Exploring an antibody interface with a phage major tail protein

The starting design is an antibody Fv set against the major tail protein of an unclassified Caudoviricetes phage, possibly a single domain of it. All structures and outcomes here are model predictions, and none comes from an experiment.

Target: MARTFRIYNGSDMLKEGASLNVLDDLKPATKYNLFISVVEDGKESAKVAVPEFTTKAATVAVTGVTITPETAEVVVGATTRLTAIVAPVKASNKKVTFSSSDKDVATVGSDGTVSGVATGEATITVTTEDGDKTDTAVIIVAEASAE

Starting design: VH: QVQLQQSDAELVKPGASVKISCKASGYTFTLGLMHWAKQKPEQGLEWIGYINPKNGKTKYNEKFKGKATLTADKSSSTAYMQLNSLTSEDSAVYFCKRFLYDHWGQGTTLTVSS VL: DIQMTQSPASLSVSVGETVTITCRASENIFANLAWYQQKQGKSPQLLVYAASNLADGVPSRFSGSGSGTQYSLKINSLQSEDFGSYYCQHYYGIPYTFGGGTRLEIK

Numbering runs sequentially along each chain. Binder residues are marked VH or VL, and all others belong to the target.

The Fv sits across several strands and neighbouring loops. VH H35 hydrogen-bonds to E73, VH F99 lies against E73, V74 and V75, and VH L33 meets E73 and I140. VH Y50 touches T71, while VH H103 reaches A146. VL F30 rests on R81, VL N32 hydrogen-bonds to T80, and VL Y92 covers P69 while bonding to T83 and the T68 backbone. Each variant is built on the incumbent, the best design so far, and compared with it.

1. What does VL F30→Y do in CDR-L1, where the phenylalanine rests on R81? The variant ties with the incumbent in silico and is set aside. Tyrosine keeps R81 and also touches T83. The ring common to both residues probably supplies what is useful here.

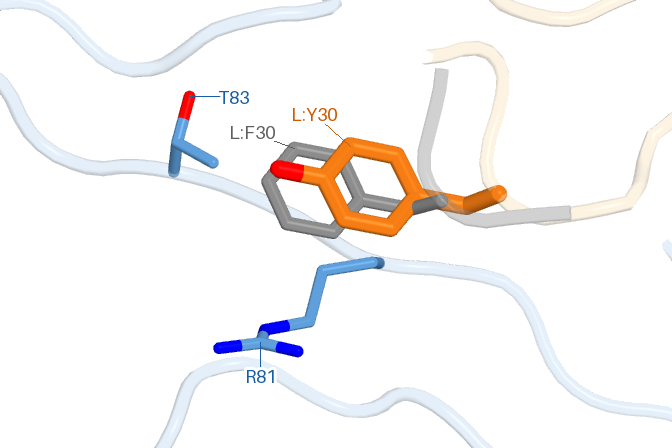
VL F30→Y beside R81 and T83, with the old side chain in gray, the new one in orange and target residues in blue. In every panel, a dashed line is a polar contact in that particular model; the discussion ignores those that don't recur across predictions.

2. VL D56, in CDR-L2, only grazes S145 and A146. How does the charge reversal D56→K fare? It outperforms the incumbent in silico and is carried forward. The lysine lies against E147, the last residue of the target sequence. A positive charge plausibly suits this acidic end better than a negative one, although no salt bridge is modelled.

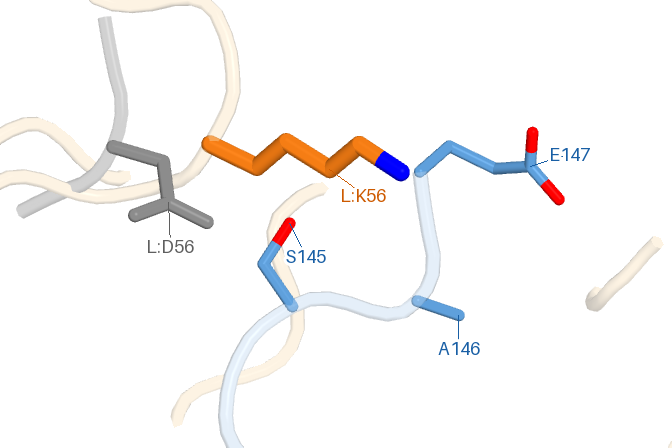
VL D56→K with S145, A146 and E147.

3. In CDR-H3, VH L100 leans on V75. What follows when L100→G removes its side chain? The computed result is about even, and leucine stays. The glycine backbone hydrogen-bonds to E73, while VH Y101 loses A146. The new bond may offset the lost packing, or that packing may matter little.

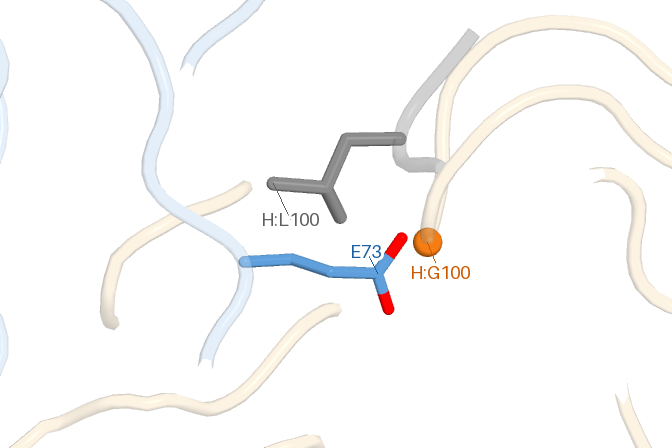
VH L100→G near E73, with the old binder laid onto the new pose.

4. What is the effect of VH F99→E, replacing the CDR-H3 ring that lies across E73, V74 and V75? This variant underperforms in silico and is dropped. The glutamate gives up those packing contacts and brings a negative charge close to E73. Both lost nonpolar surface and repulsion are likely costs, and this swap cannot separate them.

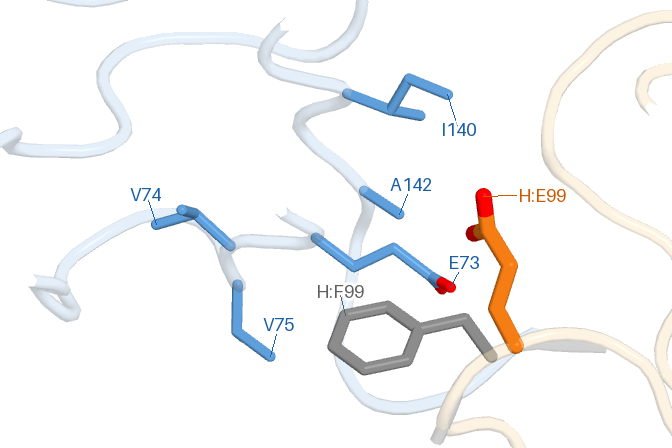
VH F99→E among E73, V74, V75, I140 and A142.

5. In the incumbent, VL Y92 of CDR-L3 contacts P69 and R81 and hydrogen-bonds to the R81 backbone. What happens when Y92→F removes its hydroxyl? In silico, the variant underperforms, so tyrosine remains. Phenylalanine keeps P69 but loses R81, hydrogen bond included, and VH Y101 comes away from S145. The hydroxyl seems to help secure the ring against the target strand.

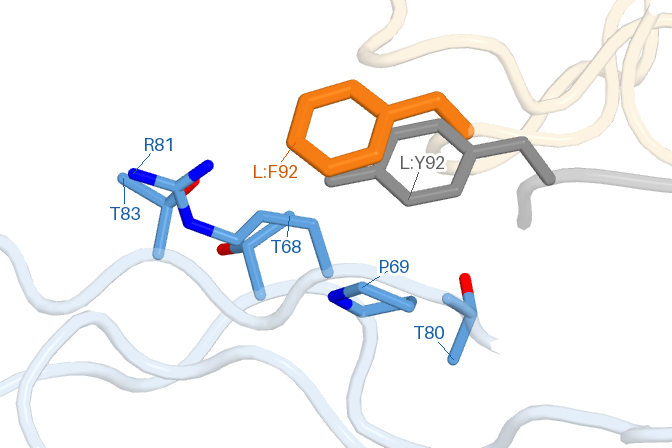
VL Y92→F with T68, P69, T80, R81 and T83.

6. VH D102, in CDR-H3, just brushes S145. Does lengthening it with D102→E change anything? The prediction is essentially unchanged, and the incumbent stands. Glutamate makes only glancing contact with S145 and E147, so its extra reach apparently finds nothing useful.

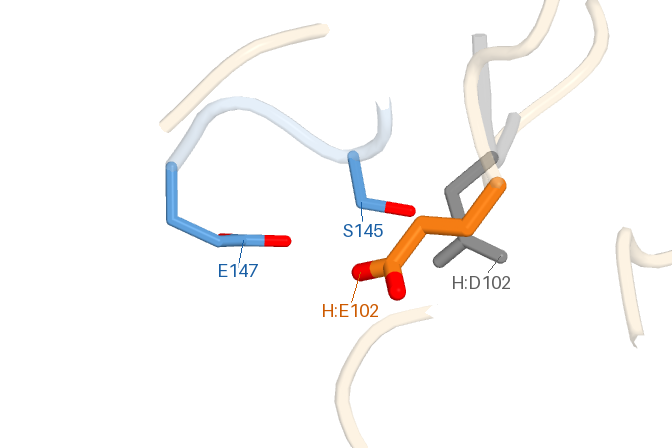
VH D102→E near S145 and E147.

7. VL N32, in CDR-L1, sits against T80 and hydrogen-bonds to it. How does the larger ring of N32→Y compare? It underperforms in silico by a wide margin and is discarded. Tyrosine contacts P69 and R81 and bonds to the backbone of R81 and L82, but the T80 bond is gone and the Fv repositions. VH N52 gains a hydrogen bond to E121, and VL Y92 meets T68. Meanwhile VH Y101 loses A146, VL F30 loses R81 and VL Y49 loses V75. The ring probably cannot fit the original arrangement, and its new contacts do not repay the disruption.

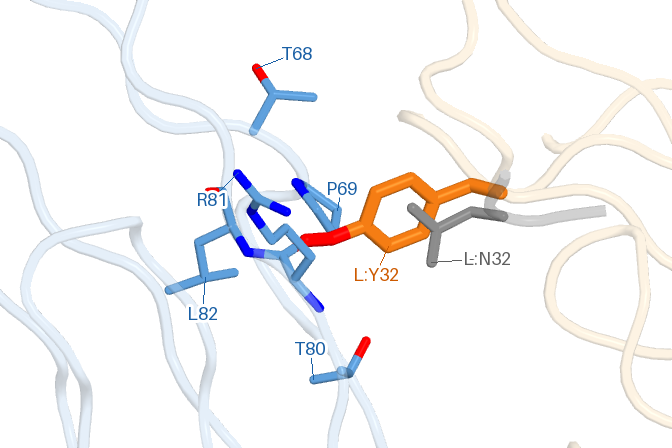
VL N32→Y with T68, P69, T80, R81 and L82, with the old binder laid onto the new pose.

8. What comes of VH G32→N in CDR-H1, where glycine skims I140? The variant is level with the incumbent in silico, and glycine is retained. Asparagine finds no lasting partner on the target, which likely explains the small effect.

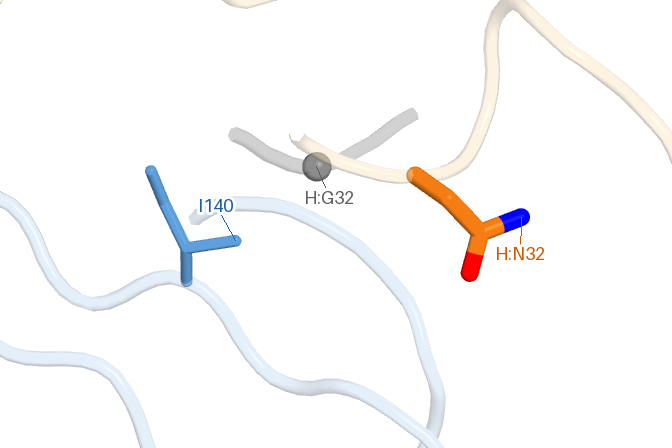
VH G32→N near I140.

9. How does VL Y92→A fare, removing the whole side-chain ring that meets P69 and R81 and bonds to the R81 backbone? The swap underperforms in silico and is not kept. The Fv settles differently, with backbone hydrogen bonds from VL A92 to T68 and from VH L33 to E73, while VH Y101 loses A146. Both replacements at this position forfeit R81, suggesting that tyrosine's hold on that residue matters.

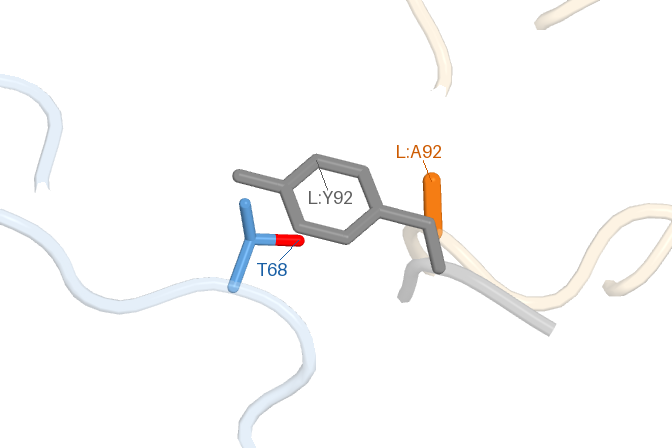
VL Y92→A near T68, with the old binder laid onto the new pose.

10. What if VH L100→P puts a rigid residue where leucine touches V75? The two designs come out alike in silico, so the incumbent stays. Proline keeps V75 and adds A142. With glycine also tolerated, this position appears to make few demands on its side chain.

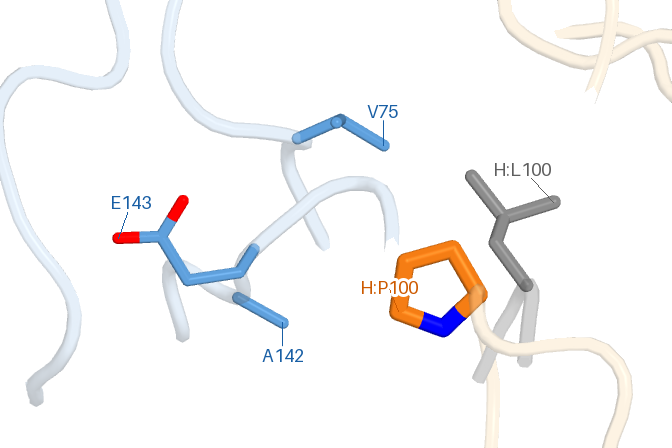
VH L100→P with V75, A142 and E143.

11. VH D102→N removes the charge from the aspartate that brushes S145. How does it compare? It underperforms the incumbent in silico and is dropped. Asparagine has no consistent target contact, and VH Y101 picks up E143. These small changes do not explain the decline.

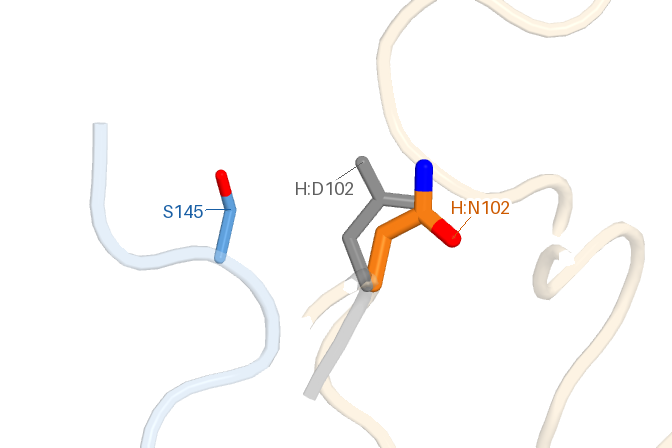
VH D102→N near S145.

12. In CDR-H3, VH Y101 rests against S145 and A146. What does the flexible side chain of Y101→M do there? The modelled outcome is a draw, and tyrosine stays. Methionine retains S145, while the framework residue VH V2 takes up contact with A146. An aromatic ring seems optional against these small residues.

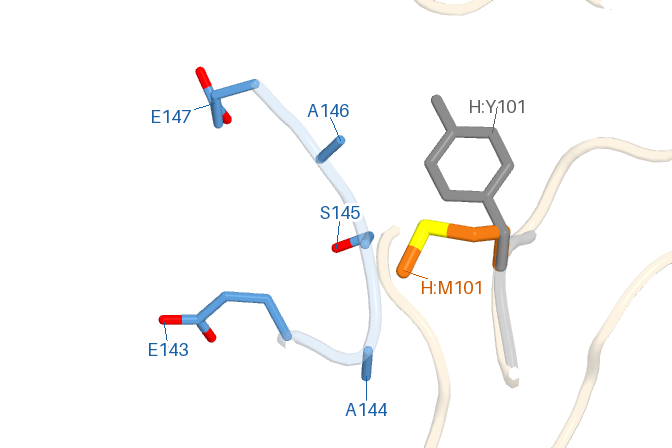
VH Y101→M beside the target segment from E143 to E147.

13. VL G93, in CDR-L3, lightly touches P69. What is the result of G93→R? The variant outperforms in silico and becomes the incumbent, with VL K56 still in place. Arginine only grazes T68 and P69, and elsewhere VH V2 gains A146. That distant contact also appeared in variant 12 without benefit, so the contacts leave the gain unexplained. Attraction to nearby E70 or a less flexible loop is possible, but neither is demonstrated.

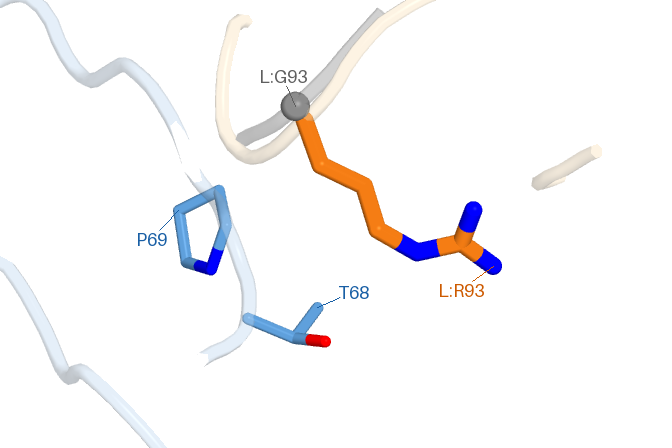
VL G93→R with T68 and P69.

14. VH N52, in CDR-H2, is at the fringe of E121 and I140. How does N52→Y perform? It roughly matches the incumbent in silico and is not adopted. Tyrosine lies against both residues and hydrogen-bonds to E121, while VL Y92 gains side contact with R81. The richer interface brings no clear advantage, perhaps because covering a glutamate costs it favorable contact with water.

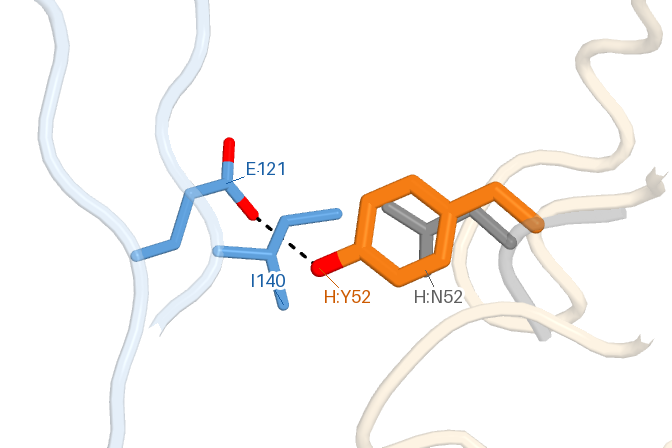
VH N52→Y with E121 and I140.

15. In the present incumbent, VH D102 grazes A146. What does the bulky swap D102→W do? There is no appreciable change in silico, and aspartate remains. Tryptophan reaches V75 and A144, but VH F99 loses V74 and V75, and VH V2 loses A146. It seems to trade one set of contacts for another. Because uncharged tryptophan is tolerated, loss of charge alone is a poor explanation for the asparagine result.

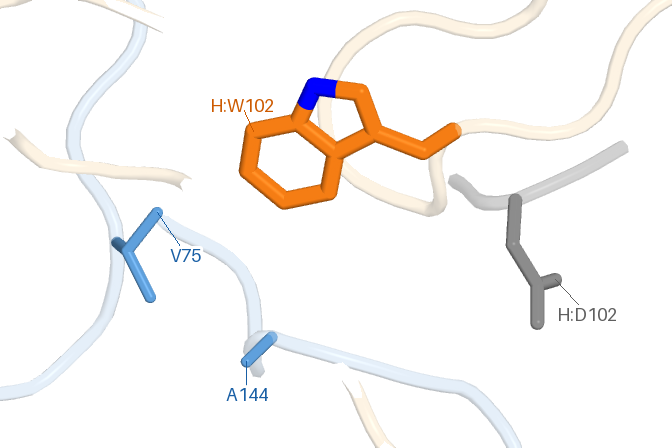
VH D102→W with V75 and A144, with the old binder laid onto the new pose.

The best design is variant 13, carrying VL D56→K / VL G93→R. It far outperforms the starting design in silico, and its interface is predicted with confidence.

Final design: VH: QVQLQQSDAELVKPGASVKISCKASGYTFTLGLMHWAKQKPEQGLEWIGYINPKNGKTKYNEKFKGKATLTADKSSSTAYMQLNSLTSEDSAVYFCKRFLYDHWGQGTTLTVSS VL: DIQMTQSPASLSVSVGETVTITCRASENIFANLAWYQQKQGKSPQLLVYAASNLAKGVPSRFSGSGSGTQYSLKINSLQSEDFGSYYCQHYYRIPYTFGGGTRLEIK

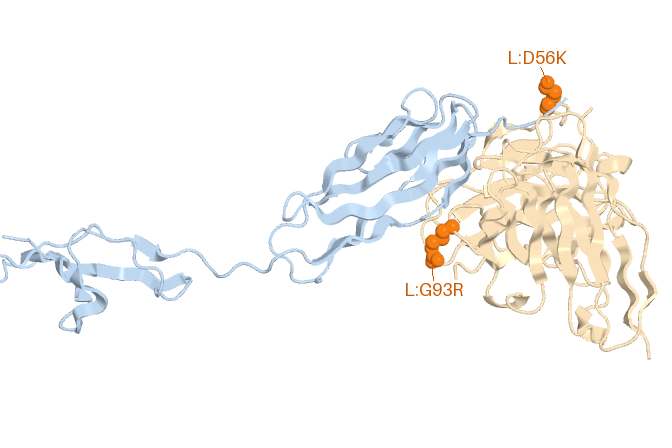
The final complex, with the target in pale blue, the binder in pale orange and the side chains that differ from the start as orange spheres.

For this target, the predictions favor keeping a nonpolar ring at VH F99 over E73 to V75, a compact hydrogen-bonding residue at VL N32 against T80, and tyrosine at VL Y92, whose ring meets P69 and whose hydroxyl appears to hold the R81 backbone. They also favor positive side chains at VL K56, near E147, and VL R93, near T68 and P69, though the reason for the latter is uncertain.

The final model has further support from positions that were never varied. VH H35 bonds to E73, and VH K54 and VH K59 form salt bridges with E121 and E70. VH L33, VH Y50, VH V2 and VL Y49 add packing.

Either ring tested serves at VL 30, and VH 32, 52, 100 and 101 tolerate the swaps tried without gain. The predictions disfavor an acid at VH 99, a bulky ring at VL 32, phenylalanine or alanine at VL 92, and asparagine at VH 102. Added contacts alone are a poor guide, especially when they displace existing ones.